The binder covers a mostly helical face of the core-binding domain of the tyrosine recombinase XerC. Leucine, methionine, valine, alanine and aromatic side chains make much of this surface nonpolar, and arginines set among and around them add positive charge. The binder is a 75-residue minibinder that meets this face with an N-terminal loop and two helices.

Target sequence: TQFDGDIDSFVSYLKSNRGLSANTLKAYRADLTACLHLFELRGVTDLNEITLDDLRSWMAVESRDHARSSMARKTVAVRGFFAWAY

Starting binder: PPPFFSRFLREFLKEMFVSAIRMLIESIIEKLEELERTEDPEERERILEEIIEAIKMFKELIIEELYFMAREERQ

Here is the predicted structure of the unmutated complex.
């Protein structure tokens, strides 16, 4: 995806600065890739184009299809990414 | 990012924080209840490991919030 570089930078940041395990970082990368790919399918080409409605829609869709613990991890990963990119 | 977008995003990050906290706490409670009704030692160990993982995720969420708050204060 066009955001792979941003995801790579964030994952590297977490590895270097937070010491998250390789398994956790792999899960985060997958979560972020899926999330941003969804936005790309809607025509997003820049992170600044992502709206509050996009993020709320993502949370609503994901919470329907995933166990509570998986959704929590996905939410932490996505939140961390946007907080870092801010 | 534009001031409007960055303000909007900041507010949503707070919403995500609350949502993640709620989901993590609820997951831990569910696993503690499962542990109460589980006798098999191997299954009890698995459930404990899942609880520890949820607590580690809770810790990471708190640390991220603290870094974010510290960054905003410098600006």
């Amino acid at each position: 995806t066009q955001f792979d570089g941003d995801i790579d930078s964030f994952v590297s940041y977490l590895k270097s600065n937070r010491g998250l395990s390789a398994n956790t970082l792999k899960a985060y990368r997958a979560d972020l890739t899926a999330c941003l790919h969804l936005f790309e399918l809607r025509g997003v080409t820049d992170l600044n184009e992502i709206t509050l409605d996009d993020l709320r829609s993502w949370m609503a869709v994901e919470s329907r299809d995933h166990a509570r613990s998986s959704m929590a991890r996905k939410t932490v990963a996505v939140r961390g990414f946007f907080a870092w990119a801010y | 990012p534009p001031p409007f977008f960055s303000r909007f995003l900041r507010e949503f990050l707070k919403e995500m924080f609350v949502s993640a906290i709620r989901m993590l706490i609820e997951s831990i409670i569910e696993k503690l209840e499962e542990l109460e009704r589980t006798e098999d030692p191997e299954e009890r160990e698995r459930i404990l490991e899942e609880i520890i993982e949820a607590i580690k995720m809770f810790k990471e969420l708190i640390i991220e919030e603290l870094y974010f708050m510290a960054r905003e204060e410098r600006q």

Every structure and every effect on binding described here is computed, not measured. Each round makes one or more replacements in the binder and compares the result with the baseline, the best design so far.

Round 1 combines P1A, L13Q, E53I and M57R. Binder Leu13 rests against target Arg79 and Ala83, and binder Met57 against target Tyr28, Arg73 and Val76, while binder Pro1 and Glu53 only graze the surface. The binder bearing these replacements is predicted to engage the target far less tightly than the starting design does. No reliable pose emerges. Putting polar or charged groups at two hydrophobic contacts is a plausible cause, though no single replacement can be blamed.

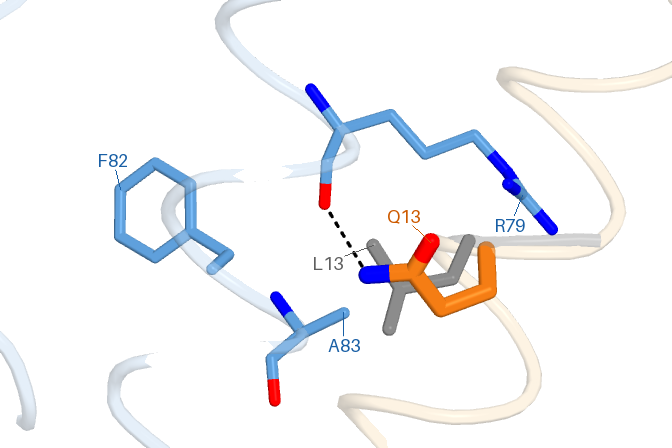
L13Q, with the old side chain in gray, the new one in orange, and target Arg79, Phe82 and Ala83 in blue. These views use one predicted model apiece and draw its polar contacts as dashes; a bond that most other predictions lack is treated as absent in the text.

Round 2 tries A20V in the first helix, where the alanine touches target Thr75. In terms of predicted binding, this puts the binder on par with the baseline, which stays. The valine reaches target Val76 as well as Thr75, so there appears to be room for a slightly larger nonpolar group, but little reward for it.

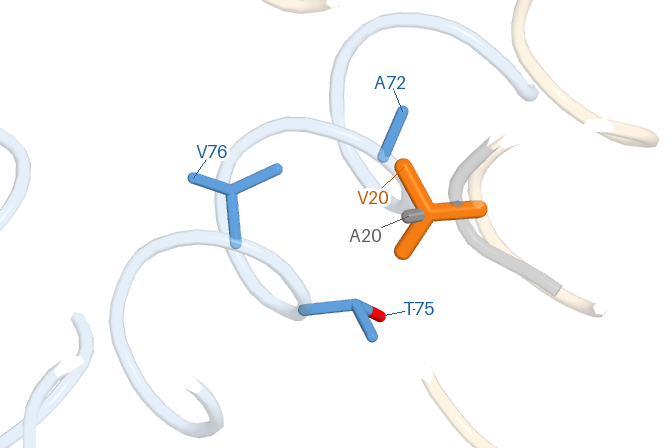
A20V beside target Ala72, Thr75 and Val76.

Round 3 pairs A20K, at that same contact with target Thr75, with E64N, at a second-helix glutamate that forms a salt bridge with target Arg79. Grafting them onto the baseline greatly loosens its predicted grip. The complex cannot be modelled with confidence. Lysine may be too long and too charged for a site that accepts alanine or valine, and neutral asparagine cannot supply a salt bridge.

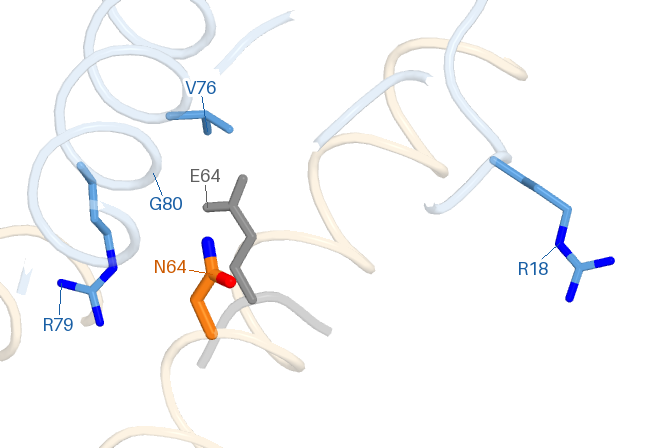
E64N with target Arg18, Val76, Arg79 and Gly80.

Round 4 makes E15L and E53Q. Binder Glu15 forms a salt bridge with target Arg56, and binder Glu53 brushes target Thr24. In this variant the modelled interaction is preserved, and the baseline stands. Neither new side chain holds a steady contact, and binder Met16 loses touch with target Met59. The bridge to Arg56 seems dispensable here, perhaps because water competes well for those charges.

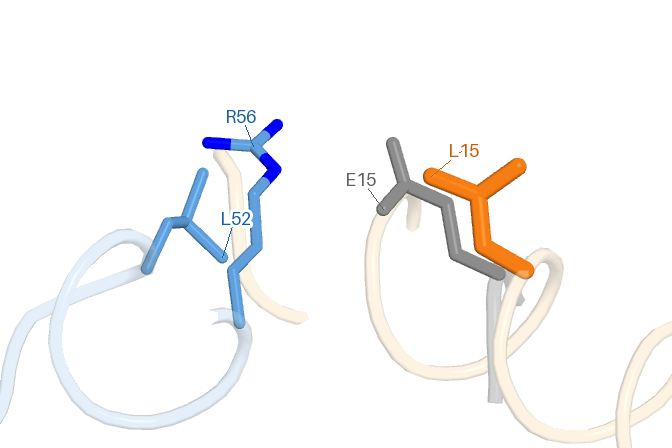
E15L near target Leu52 and Arg56.

Round 5 brings F17Y, E30Q, E60K and E65G. Binder Phe17 lies against target Arg79, and binder Glu30, Glu60 and Glu65 pair with target Arg68, Arg18 and Arg79, respectively. This variant is expected to bind far less tightly than the baseline. There is no trustworthy pose to inspect, but removing three acids and adding a lysine probably spoils the charge match with the target's arginines.

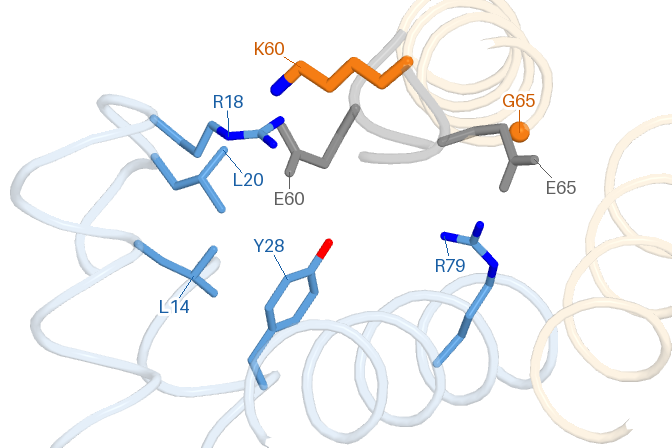
E60K and E65G with target Leu14, Arg18, Leu20, Tyr28 and Arg79.

Round 6 tests M23L and Y67E. In the first helix, Met23 contacts target Arg68, Met71, Ala72 and Thr75; in the second, Tyr67 leans on target Arg18. Applied to the baseline, the pair favors predicted binding, and both replacements are carried forward. The leucine keeps the methionine's partners except Thr75. The glutamate forms a salt bridge with target Arg18 and a hydrogen bond with target Tyr13, and binder Glu53 gains a hydrogen bond to target Thr24. The new charge pair is an attractive explanation, although the less flexible leucine may also contribute.

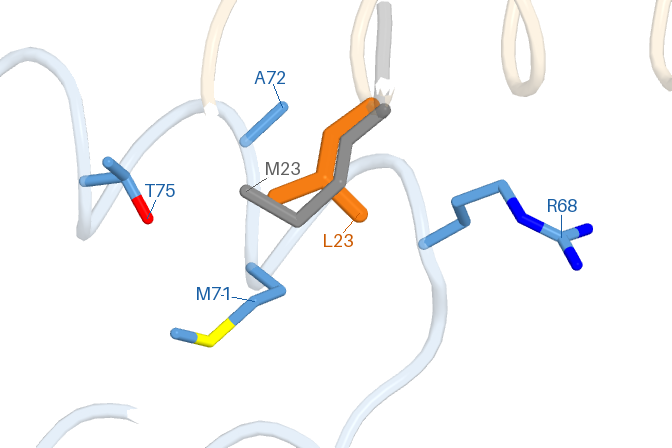
M23L among target Arg68, Met71, Ala72 and Thr75.

Round 7 combines F4V, F5Y, E26Y and K31R. In the binder's loop, Phe4 touches target Thr51, and Phe5 touches target Ile50 and Phe82. Binder Glu26 pairs with target Arg68, and binder Lys31 skims target Ser69. The resulting binder is predicted to engage the target about as tightly as the baseline does, and is not kept. Its Tyr5 meets target Asn48, its Tyr26 lies against Arg68 without the salt bridge, and the other two make no lasting contact. Either the lost contacts matter little or the effects cancel.

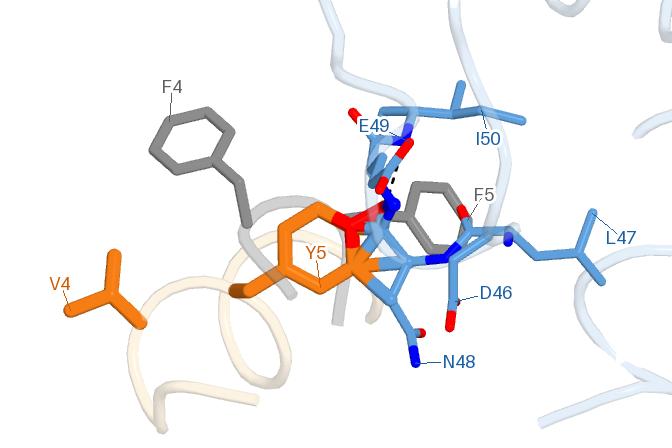
F5Y and F4V near target Asp46, Leu47, Asn48, Glu49 and Ile50, with the old binder overlaid on the new pose.

Round 8 makes F5L and R71Y. Binder Phe5 contacts target Ile50 and Phe82, while binder Arg71 donates a hydrogen bond to the backbone of target Ala83. For binding, the computed result is inferior to the baseline. Neither new residue settles against the target, and binder Glu67 loses its hydrogen bond to target Tyr13. Weaker attachment at the loop, at the end of the second helix, or at both could account for this.

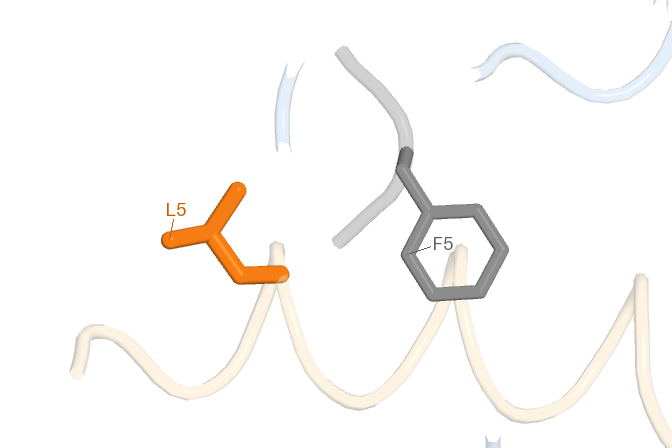
F5L, with the old binder overlaid on the new pose and no target residue near enough to draw.

Round 9 tries S27K alone, at a first-helix serine that sits against target Ser69. Grafting it onto the baseline loosens the modelled grip. The lysine still touches Ser69, so the contacts do not explain the loss. One possibility is that its positive charge is unwelcome beside target Arg68.

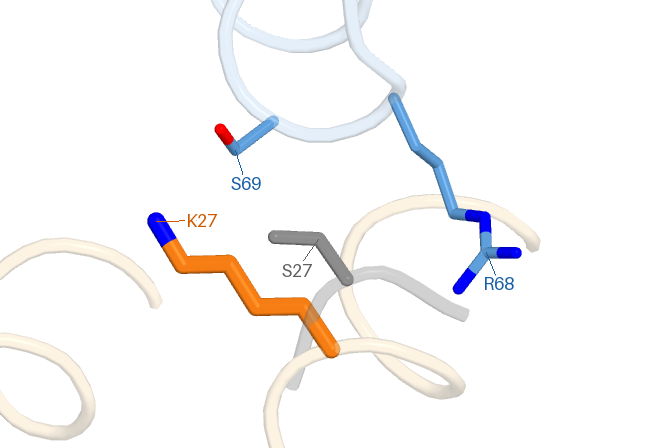
S27K next to target Arg68 and Ser69.

Round 10 introduces F12Y, F17I, L23F and E53D. Binder Phe12 nestles among target Leu52, Leu55, Arg56 and Met59, and binder Phe17 against target Arg79. Binder Leu23 covers target Arg68, Met71 and Ala72, and binder Glu53 hydrogen-bonds to target Thr24. In this variant the predicted interaction is greatly weakened. The tyrosine loses Met59, the isoleucine hardly reaches Arg79 and the shorter aspartate loses Thr24, while the new phenylalanine keeps the leucine's partners. Several losses may add up, and a hydroxyl may suit the leucine patch poorly.

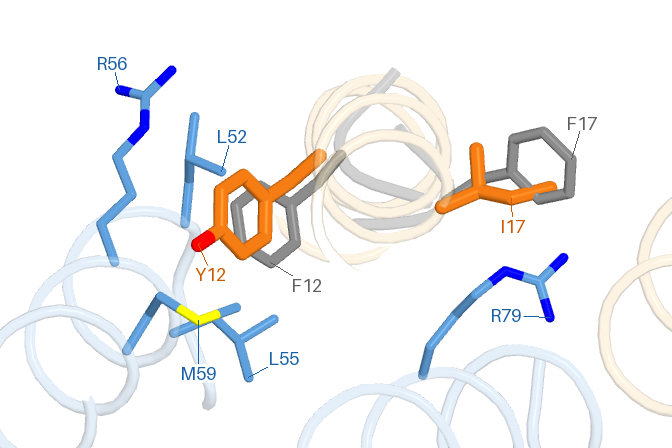
F12Y and F17I with target Leu52, Leu55, Arg56, Met59 and Arg79.

Round 11 makes M57Y in the second helix, where the methionine now touches only target Arg73. This variant is expected to bind more tightly than the baseline, and takes its place. The tyrosine contacts target Tyr28 as well as Arg73. Binder Glu60 also gains contact with target Leu20, although the hydrogen bond to target Thr24 disappears. As the only replacement, M57Y earns the credit, probably because a broad ring fits well between an aromatic neighbor and an arginine.

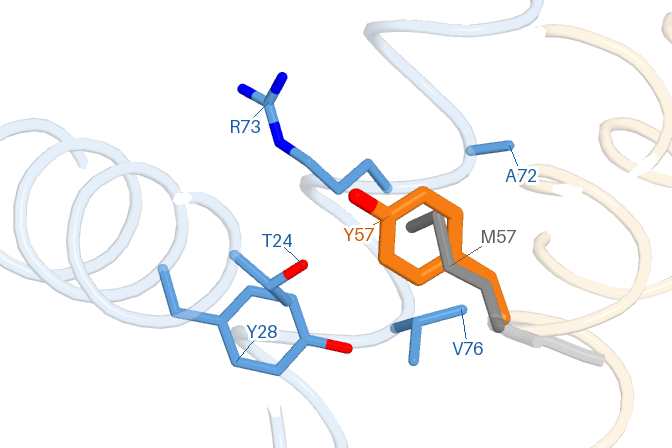
M57Y among target Thr24, Tyr28, Ala72, Arg73 and Val76.

Round 12 tests L13Y. Binder Leu13 fits against target Arg79, Phe82 and Ala83, and its backbone hydrogen-bonds to Arg79. Applied to the baseline, the replacement disfavors predicted binding. The tyrosine retains the backbone bond and the contacts with Arg79 and Ala83 but loses Phe82, which suggests that leucine's branched shape suits this spot better than a flat ring.

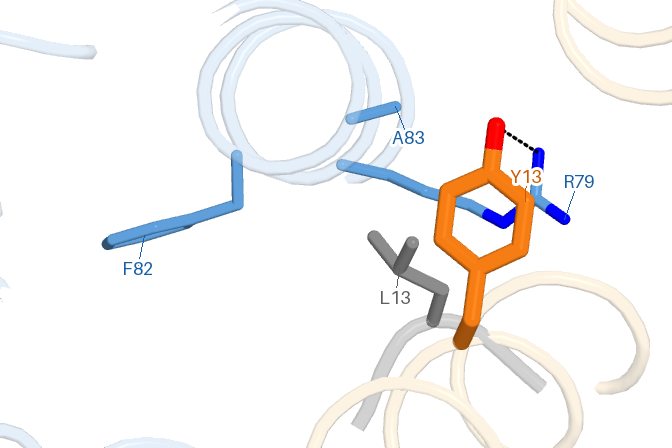
L13Y beside target Arg79, Phe82 and Ala83.

Round 13 combines F12L and L13E. Binder Phe12 currently contacts target Leu52, Leu55 and Phe82, next to the Leu13 site just described. The binder bearing both is predicted to engage the target far less tightly than the baseline does. Its Leu12 keeps only Phe82, and its Glu13 scarcely meets target Arg79. The likely cause is lost hydrophobic packing. Notice that placing an acid near an arginine does not guarantee a salt bridge.

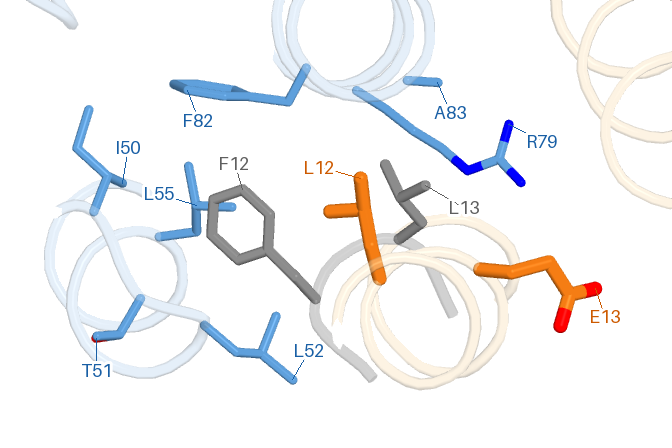
F12L and L13E with target Leu52, Leu55, Arg79, Phe82 and Ala83.

Round 14 brings E11F, L23I, E67M and R71A. Binder Glu11 touches target Leu52, and binder Leu23 touches target Arg68, Met71 and Ala72. Binder Glu67 and Arg71 bond to target Arg18 and the Ala83 backbone, respectively. In computed binding, the result is far inferior to the baseline. The isoleucine loses Met71, the phenylalanine and methionine only graze the target, and the alanine has no stable partner. Losing both polar links on the second helix may well matter, but their share cannot be separated from the rest.

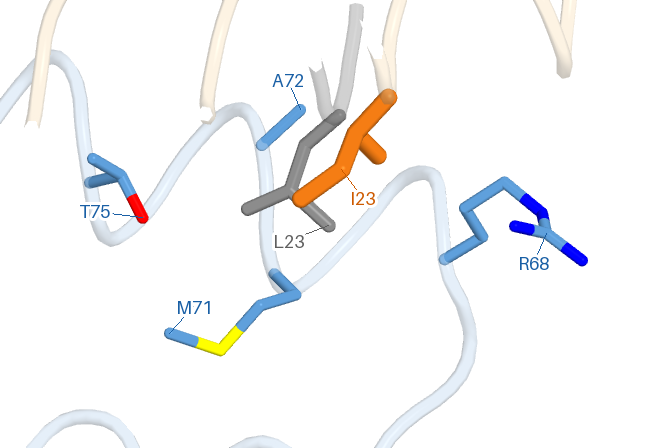
L23I facing target Arg68, Met71, Ala72 and Thr75.

Round 15 makes F5R and L9I. In this baseline, binder Phe5 lies against target Asn48, and binder Leu9, early in the first helix, against target Tyr86. Grafting the pair onto the baseline improves its predicted grip, and both are kept. The isoleucine holds on to Tyr86. Binder Arg5 and Pro3 make backbone hydrogen bonds to Asn48, binder Phe4 bonds backbone to backbone with target Ala85, and binder Pro2 reaches target Asp6. The gain may therefore come from a repositioned loop more than from either side chain's own contacts.

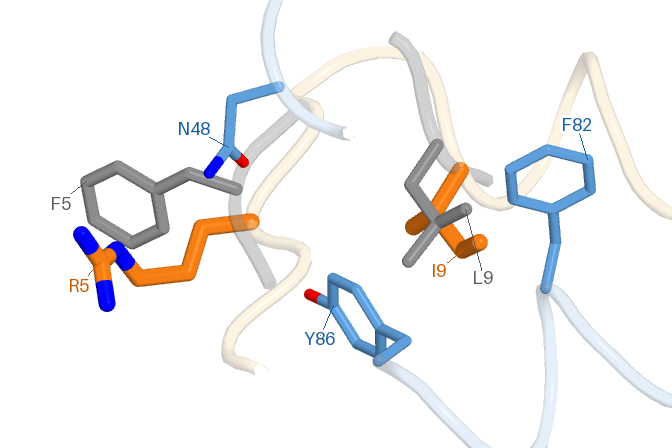
F5R and L9I near target Asn48, Phe82 and Tyr86.

Round 16 combines F12M, M16L, E65D and R71K. Binder Phe12 touches target Thr51, Leu52 and Leu55, and binder Met16 touches target Met59, Thr75, Val78 and Arg79. Binder Glu65 pairs with Arg79, and binder Arg71 bonds to the backbone of target Ala83 and Tyr86. In this variant the modelled interaction is strengthened, and all four join the baseline. The new methionine trades Thr51 for target Phe82, and the leucine trades Val78 for Leu55. The aspartate keeps the salt bridge and the lysine keeps the bond to Ala83. The loop shifts too, with binder Phe4 losing its bond to target Ala85 and binder Ser6 gaining one to target Asn48. A better hydrophobic fit with the charges conserved is a reasonable reading, though no replacement is tested alone.

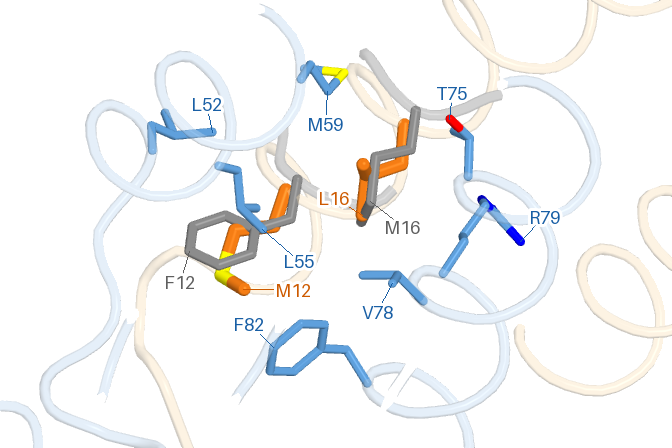
M16L and F12M among target Leu52, Leu55, Met59, Thr75, Val78, Arg79 and Phe82.

Round 17 tries R7E, at a loop arginine with no consistent target contact. Applied to the baseline, it disfavors predicted binding. The glutamate finds no partner either, but binder Phe4 leaves target Ala85 and Tyr86, and binder Arg5 loses its bond to target Asn48. Although binder Ser6 gains a hydrogen bond to Tyr86, the charge reversal seems to do indirect harm by rearranging the loop.

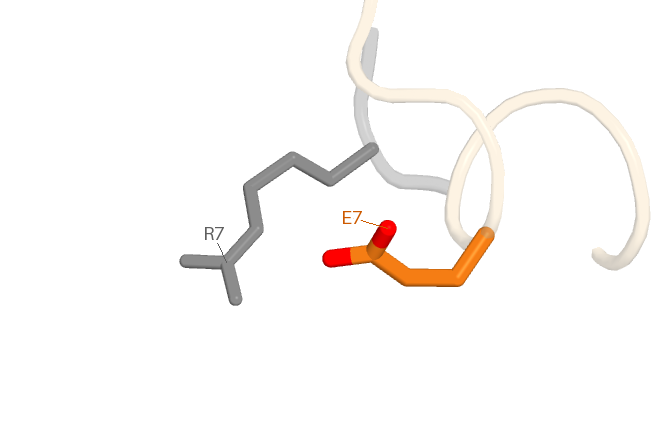
R7E, with the old binder superimposed on the new pose and no target residue close enough to show.

The best design is therefore that of round 16, predicted to bind far better than the starting binder. It carries F5R, L9I, F12M, M16L, M23L, M57Y, E65D, Y67E and R71K.

Final binder: PPPFRSRFIREMLKELFVSAIRLLIESIIEKLEELERTEDPEERERILEEIIEAIKYFKELIIEDLEFMAKEERQ

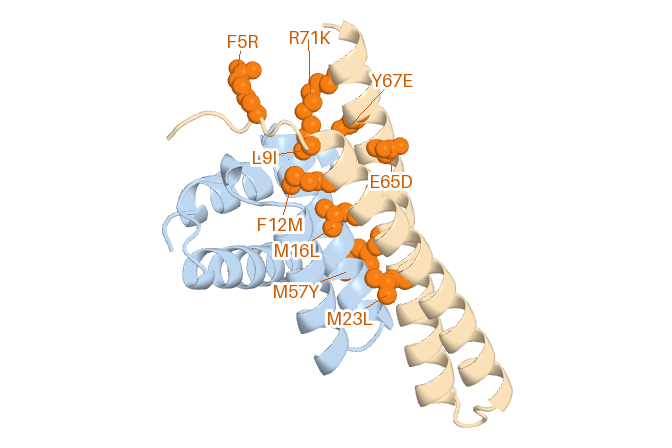
The whole final complex, with the target in pale blue, the binder in pale orange, and side chains that differ from the start as orange spheres.

Against this target, the predictions favor a nonpolar stripe along the binder's first helix. Binder Ile9, Met12, Leu13 and Leu16 cover the region around target Leu52, Leu55, Met59, Phe82 and Tyr86, while binder Phe17 lies on target Arg79. Alanine or valine serves at binder position 20, and leucine at 23. On the second helix, tyrosine at 57, facing target Tyr28 and Arg73, is the one gain traced to a single replacement.

Around that core, the favored designs answer arginines with acids: binder positions 60, 64 and 67 for target Arg18, 65 for target Arg79, and 26 and 30 for target Arg68. Some bridges, those from binder positions 15 and 26, appear negotiable. These designs also keep lysine or arginine at binder position 71 to reach the target backbone, and a loop whose backbone can bond to target Asn48. The predictions argue against tyrosine at binder position 13, lysine at 27 and glutamate at 7. With less certainty, because the replacements come in groups, they also argue against polar or charged side chains in the nonpolar stripe and against removing the acids that face target Arg18 and Arg79.